# Designing a minibinder for an enoyl-CoA hydratase/isomerase family protein

Target, from Hydrogenophaga (possibly one domain of the protein): MTLTSDRRDGVLTLTLNRPDKLNAINNDLALRLLDALRSAAADPGVRVVRLRGHGRAFCAGRDASEPPTERDLELVQAVAQAIVRLPQPVVADVHGWTLGAGLEWMLDADLVVAGRSARFRLPEASLGVFVTGGLPAFDRAIEAENGAQRLLGSQPGPT

Starting binder, 63 residues: MKKRLTKENLKNIIKVVKEVFEDLKNSPWVDEDDDVYVILPGSFPFIDIKDPEEFIEFIKEII

The site centres on a target strand running from Leu111 to Ala114, which pairs with binder strand 1. Binder helix 1 lies across target Val11, Val48, Arg50 and Val91, while binder loops reach toward target Asp110, Arg116 and Leu135.

All structures and outcomes here come from a computer model, and none has been measured. Each round mutates the working design, the best binder so far, and is compared with it.

## Helix 2 and the binder's loops

Problem 1. What happens with Phe44Glu, in a loop, and Phe55Lys, in helix 2?

Solution. Predicted affinity decreases, so the starting binder remains the working design. Phe55 rests against target Leu111, and lysine gives up that nonpolar contact. Position 44 has no lasting contact either way, making Phe55Lys the likelier cause, though it is not tested alone.

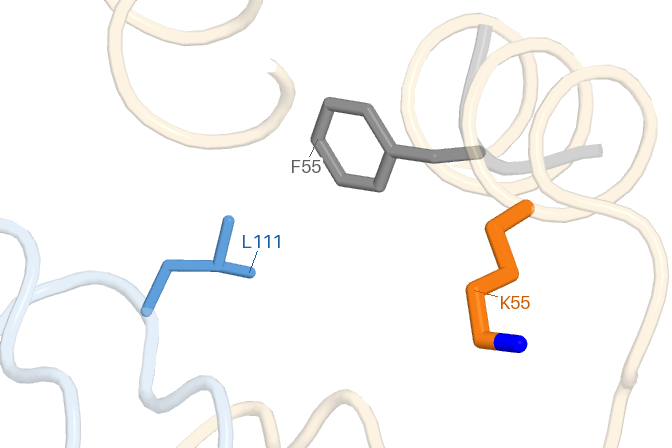
Phe55Lys near target Leu111, with the old side chain gray, the new one orange and target residues blue. Only one of the repeated predictions is pictured each time, with dashes for its possible hydrogen bonds; the text goes by what most predictions agree on, which may be fewer bonds.

Problem 2. How do the loop mutations Val30Tyr and Leu40Met fare?

Solution. Predicted affinity is essentially unchanged, and neither is kept. Position 30 trades contact with target His95 for Gly115. Methionine covers target Leu111 as leucine does, a plausible exchange between nonpolar side chains of similar size.

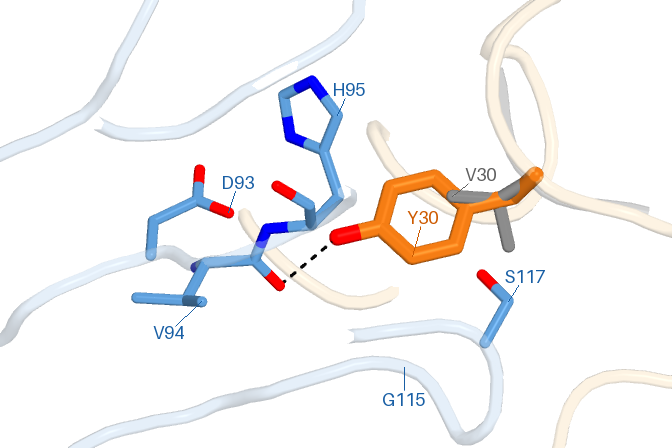
Val30Tyr among target Asp93, Val94, His95, Gly115 and Ser117.

Problem 3. What follows from Arg4Gln and Asp35Asn, in loops, with Tyr37Glu in strand 1?

Solution. The binder is less likely to bind, by the model, and the set is dropped. Arg4 forms a salt bridge with target Asp110 and hydrogen bonds to the backbone of target Ile83, Val84, Leu86 and Gln88. The shorter, neutral glutamine keeps none of this. Asn35 loses the salt bridge to target Arg116, and Glu37 keeps the strand pairing but loses the ring's contacts with target Arg116 and Leu135. Any of these could contribute.

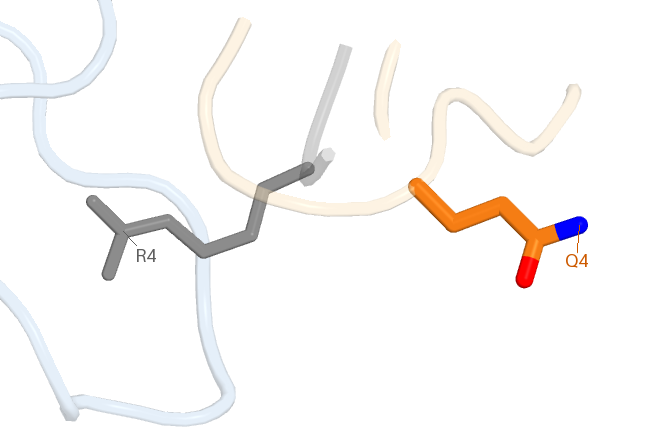
Arg4Gln, with the old binder laid onto the new pose and no target residue close enough to draw.

Problem 4. What do Trp29Tyr, Val30Asp and Lys50Glu, all in loops, do together?

Solution. Predicted affinity increases, and all three enter the working design. Tyr29 still lies against target Gly55, Arg56 and His95, exchanging a hydrogen bond to Gly55 for one from its own backbone to target Ser117. Asp30 moves from target His95 to Gly115. Glu50 makes no lasting contact but removes a positive charge near target Arg116. Relieving that repulsion may help, although the credit cannot be divided.

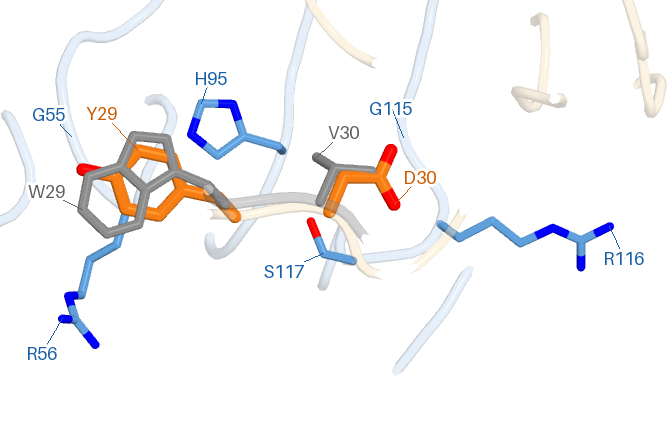
Trp29Tyr and Val30Asp beside target Gly55, Arg56, His95 and Gly115 to Ser117.

## The N-terminal loop and its neighbours

Problem 5. What is the effect of Arg4Gly, in the N-terminal loop, with Lys15Leu in helix 1?

Solution. Predicted affinity decreases sharply, and both are rejected. Glycine has no side chain to replace the arginine's polar network. Leu15 cannot make lysine's hydrogen bond to the backbone of target Asp9 and instead meets target Arg47 and Val48. The binder shifts, perhaps because two polar attachments disappear together.

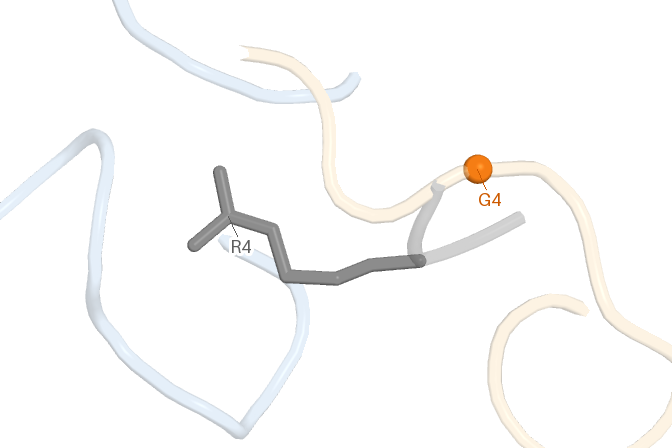
Arg4Gly, with the old binder overlaid on the new pose and no target residue near enough to show.

Problem 6. How does the binder respond to the loop mutations Glu32Arg and Leu40Ala?

Solution. By the model, it is less likely to bind, so the working design stands. Position 32 stays clear of the target. Alanine only grazes target Leu111, and binder Val38 loses contact with it too. Since methionine is tolerated at position 40, this spot probably needs nonpolar bulk.

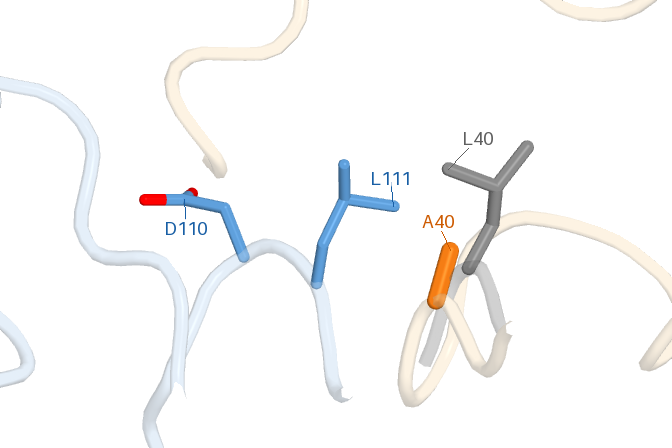
Leu40Ala beside target Asp110 and Leu111.

Problem 7. What comes of Met1Ser, Asp30Glu and Pro41Met, all in loops?

Solution. Predicted affinity decreases, and none is carried forward. Ser1 brushes target Asp110, Glu30 hydrogen bonds to target Arg116 and Ser117, and Met41 adds a backbone hydrogen bond with Asp110. These gains do not explain the result. Losing proline's rigidity may matter, as may the lost salt bridge between binder Glu19 and target Arg50.

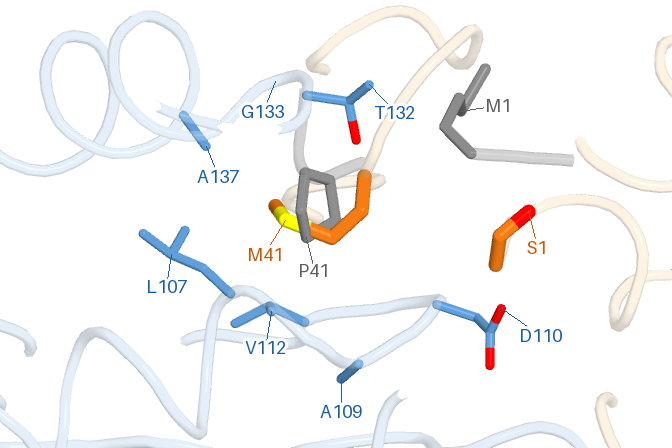
Pro41Met and Met1Ser, with target residues including Leu107, Ala109, Asp110 and Val112.

Problem 8. What do Val17Trp and Glu19Met do in helix 1?

Solution. The model makes binding less likely, and the pair is set aside. Trp17 presses on target Val113, which valine only skims. Met19 touches target Val11 but cannot form glutamate's salt bridge with target Arg50. The added nonpolar contact may not repay the lost charge pair, or the tryptophan may fit poorly.

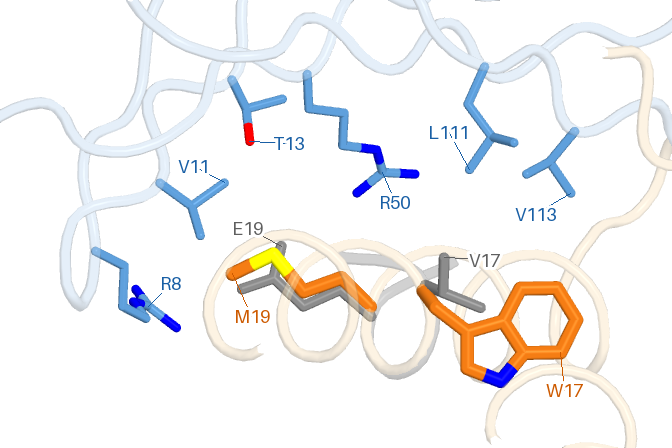
Glu19Met and Val17Trp near target Val11, Arg50, Leu111 and Val113.

Problem 9. How do the loop mutations Arg4Met, Asp30Gln and Phe46Tyr turn out?

Solution. There is a large decrease in predicted affinity, and the working design stays. Methionine is long but uncharged and keeps none of Arg4's contacts. The binder shifts, and its Lys3 takes over some of the hydrogen bonds to the target backbone. Gln30 bonds to target Ser117 and Tyr46 adds contact with target Pro136, leaving Arg4Met the main suspect.

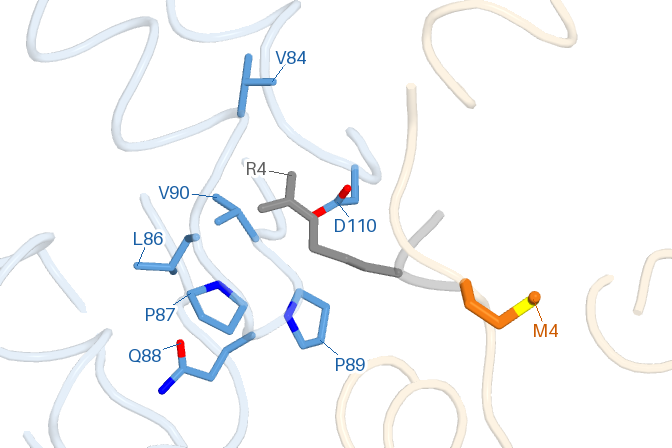
Arg4Met near target Val84, Leu86 to Val90, and Asp110.

Problem 10. What about Arg4Lys, in the N-terminal loop, with Phe55Val in helix 2?

Solution. This binder is much less likely to bind, by the model, and is discarded. Lysine keeps the charge and reaches all of arginine's partners. Val55 falls short of target Leu111, and binder Val38 and Leu40 lose it as well. As in round 1, the Phe55 ring appears important, though lysine could also be a weaker substitute than its contacts suggest.

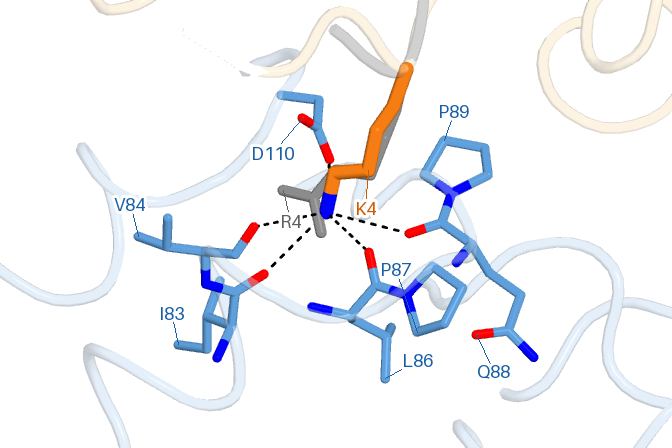
Arg4Lys beside target Ile83, Val84, Leu86 to Pro89, and Asp110.

## Helix 1 and the paired strand

Problem 11. What does Val20Ile, in helix 1, do by itself?

Solution. Predicted affinity increases, and Ile20 joins the working design. It retains valine's contacts with target Asp93 and Val113 and also reaches target Arg50. One extra carbon probably fills the space beside the nonpolar stem of that arginine.

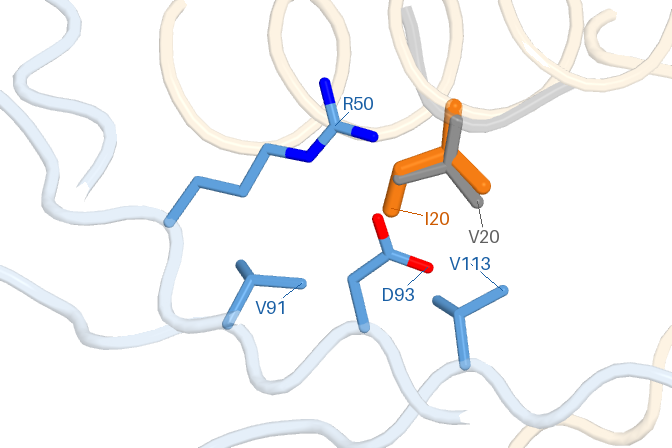
Val20Ile among target Arg50, Val91, Asp93 and Val113.

Problem 12. What results from Leu5Phe, in the N-terminal loop, with Tyr37Ile and Val38Ile in strand 1?

Solution. Predicted affinity decreases steeply, so all three are dropped. Phe5 makes only glancing contact with target Asp110, where leucine sits firmly. Ile38 leaves target Leu111 for Val113. Ile37 preserves the backbone bond to target Ala114 but loses target Arg116 and Leu135, as glutamate does in round 3. Strand pairing alone seems insufficient, although Tyr37 is never changed singly.

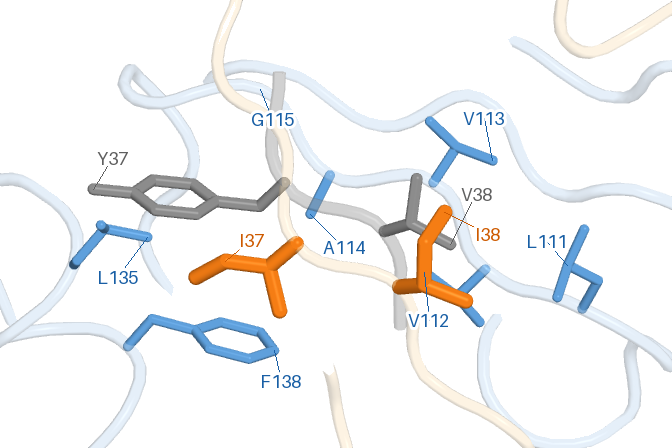
Tyr37Ile and Val38Ile along target Leu111 to Gly115, with Leu135 and Phe138.

Problem 13. How does Asn12Asp, in helix 1, affect the design?

Solution. Binding becomes less likely in the model, and Asn12 stays. Aspartate keeps the contacts with target Arg47 and Val48 and adds a salt bridge to Arg47. Elsewhere, binder Glu19 loses its bridge to target Arg50, and binder Tyr37 and Ile39 lose target Leu135. The new charge pair may come at the expense of the wider fit.

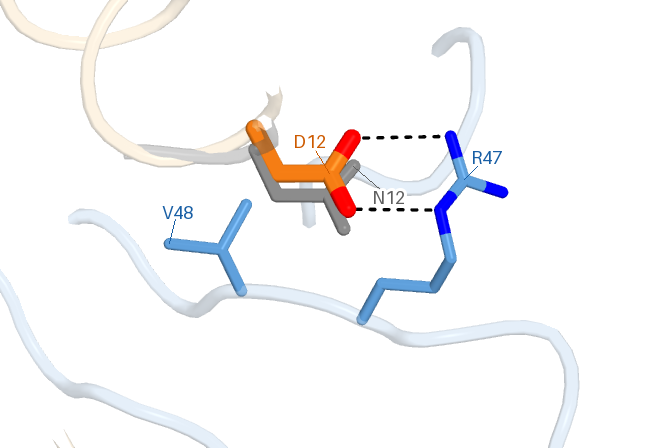
Asn12Asp next to target Arg47 and Val48.

Problem 14. What happens with Ile13Phe in helix 1, Tyr29Ala in a loop and Val36Leu in strand 1?

Solution. Predicted affinity decreases greatly, and none is retained. Phe13 extends beyond target Pro89 to Val91 and Leu111, while Leu36 stays on target Val113. Ala29 largely vacates the surface of target Gly55, Arg56 and His95. The binder shifts, which could reflect the missing ring, crowding by the larger residues, or both.

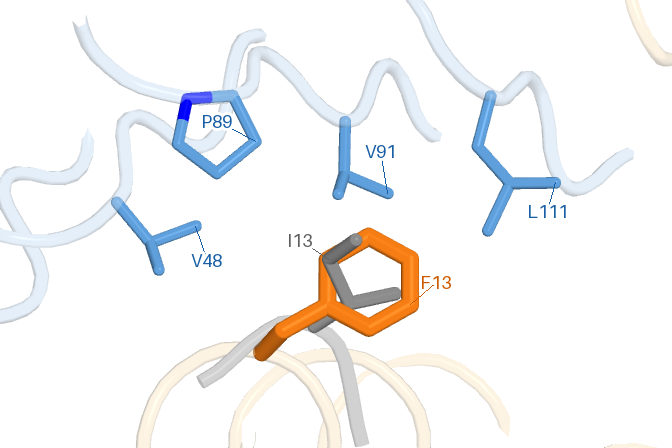
Ile13Phe among target Val48, Pro89, Val91 and Leu111.

Problem 15. What is the result of Leu24Tyr in helix 1?

Solution. The mutant is less likely to bind, by the model, so Leu24 remains. Leucine has no lasting target contact, whereas tyrosine hydrogen bonds to target Asp93 and the backbone of target Val94 and Gly115. However, the bridge from binder Glu19 to target Arg50 disappears. Accommodating the ring may disturb the helix.

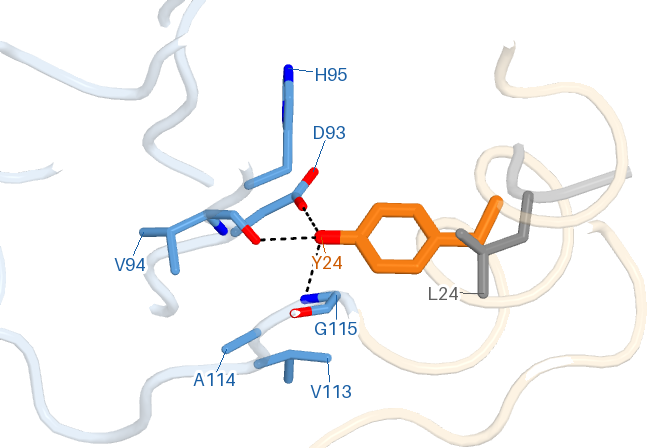
Leu24Tyr, with the old binder laid onto the new pose, near target Asp93 to His95 and Val113 to Gly115.

## Strand 1 and its flanking loops

Problem 16. What do the loop mutations Asp35Glu and Phe46Pro do together?

Solution. Predicted affinity increases, and the working design takes both. Glu35 keeps the salt bridge to target Arg116 and adds a hydrogen bond to it from its own backbone. Pro46 holds on to target Leu135 and Asp139 but releases Pro136. Glutamate's reach or a stiffer loop could explain the gain; the two are not separated.

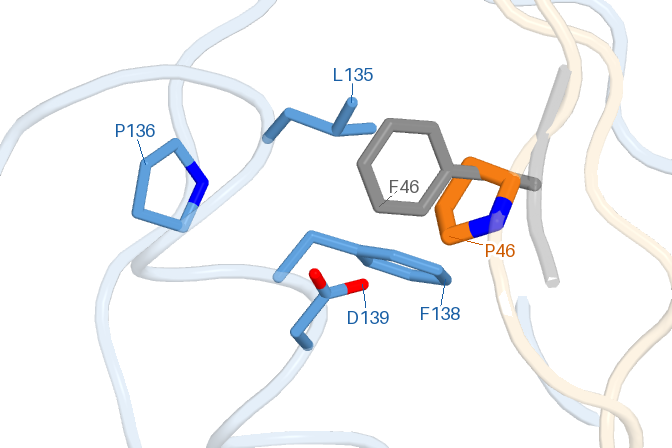
Phe46Pro beside target Leu135, Pro136, Phe138 and Asp139.

Problem 17. How does Pro41Phe, in the loop after strand 1, fare?

Solution. Predicted affinity decreases, and proline is kept. Both residues touch target Leu107 and Val112, so these contacts do not explain the difference. Together with round 7, this suggests that proline's small, rigid ring suits the loop better than a larger side chain.

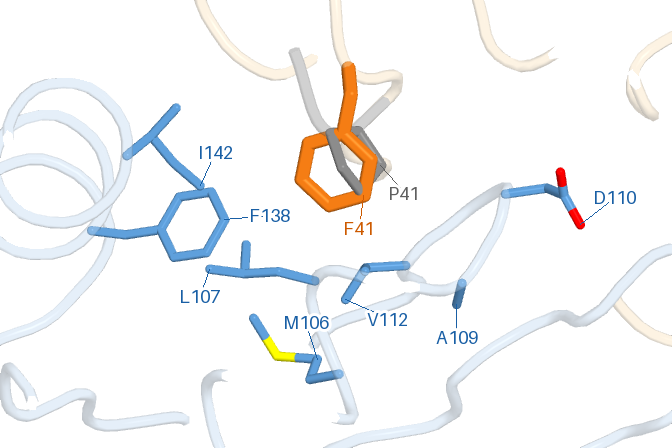
Pro41Phe with target residues including Leu107, Val112, Phe138 and Ile142.

Problem 18. What follows from Asp33Asn, in the loop before strand 1?

Solution. The model finds binding about equally likely, and the mutation is not adopted. Neither residue has a lasting target contact, so this charge probably matters little.

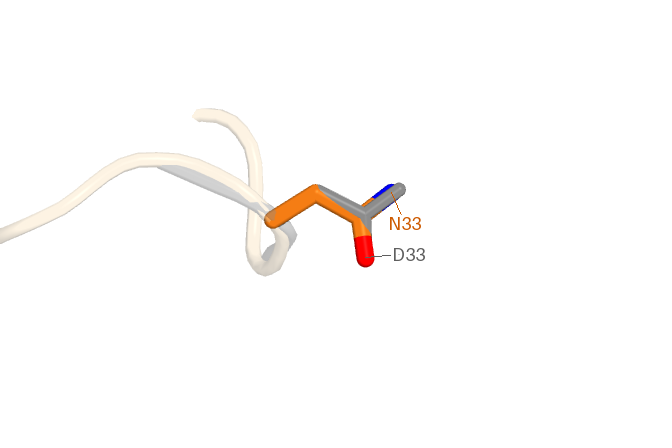
Asp33Asn, with no target residue close enough to draw.

Problem 19. What is the effect of Val36Pro in strand 1 and Asp48Phe in strand 2?

Solution. Binding is far less likely, by the model, and both are rejected. Pro36 only skims target Val113, which valine covers, and proline generally distorts strands. Phe48 loses aspartate's salt bridge to target Arg116. The binder shifts, and either mutation could be responsible.

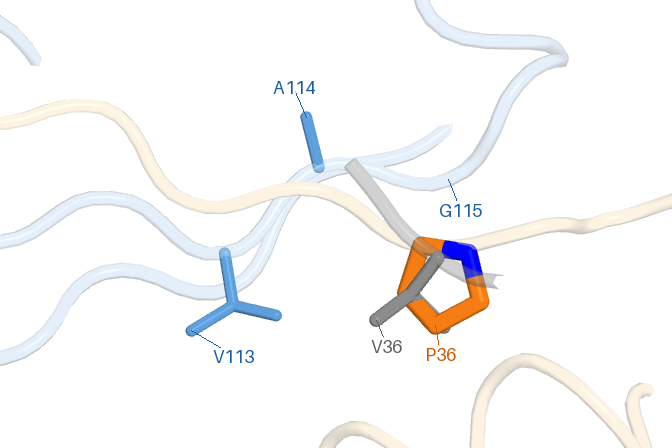
Val36Pro beside target Val113, Ala114 and Gly115.

## The whole interface

The best design is the one from round 16: MKKRLTKENLKNIIKVVKEIFEDLKNSPYDDEDDEVYVILPGSFPPIDIEDPEEFIEFIKEII

It carries Val20Ile, Trp29Tyr, Val30Asp, Asp35Glu, Phe46Pro and Lys50Glu. Its predicted affinity is far above that of the starting binder, and the model is confident in its interface.

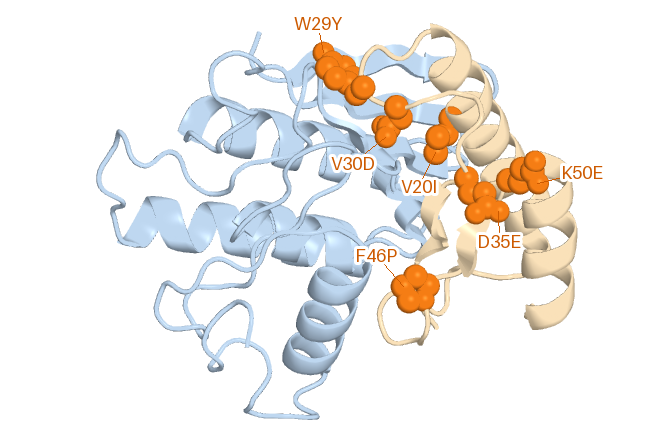
The final complex, with the target pale blue, the binder pale orange and side chains that differ from the start as orange spheres.

The predictions favor a binder strand paired with target Val112 and Ala114 through Ile39 and Tyr37, with the tyrosine ring against target Arg116 and Leu135. Binder Val38, Leu40 and Phe55 supply nonpolar cover for target Leu111, while Val16 and Ile20 seat helix 1. Binder Tyr29 provides a ring against target Gly55, Arg56 and His95, and proline suits binder position 41.

They also favor complementary charges. Binder Arg4 gives a long, positive side chain to target Asp110 and the nearby backbone. Binder Glu19 and Asp23 meet target Arg50, while Glu35 and Asp48 meet target Arg116, with Asp30 hydrogen bonding alongside.

The predictions disfavor neutral residues at binder position 4, loss of the rings at 29, 37 or 55, alanine at 40, proline at 36 and positive charge near target Arg116, though these lessons come from combined mutations. Tested singly, Asp12, Tyr24 and Phe41 each lower predicted affinity, so extra polar bonds or bulk are best avoided where they unsettle the existing fit.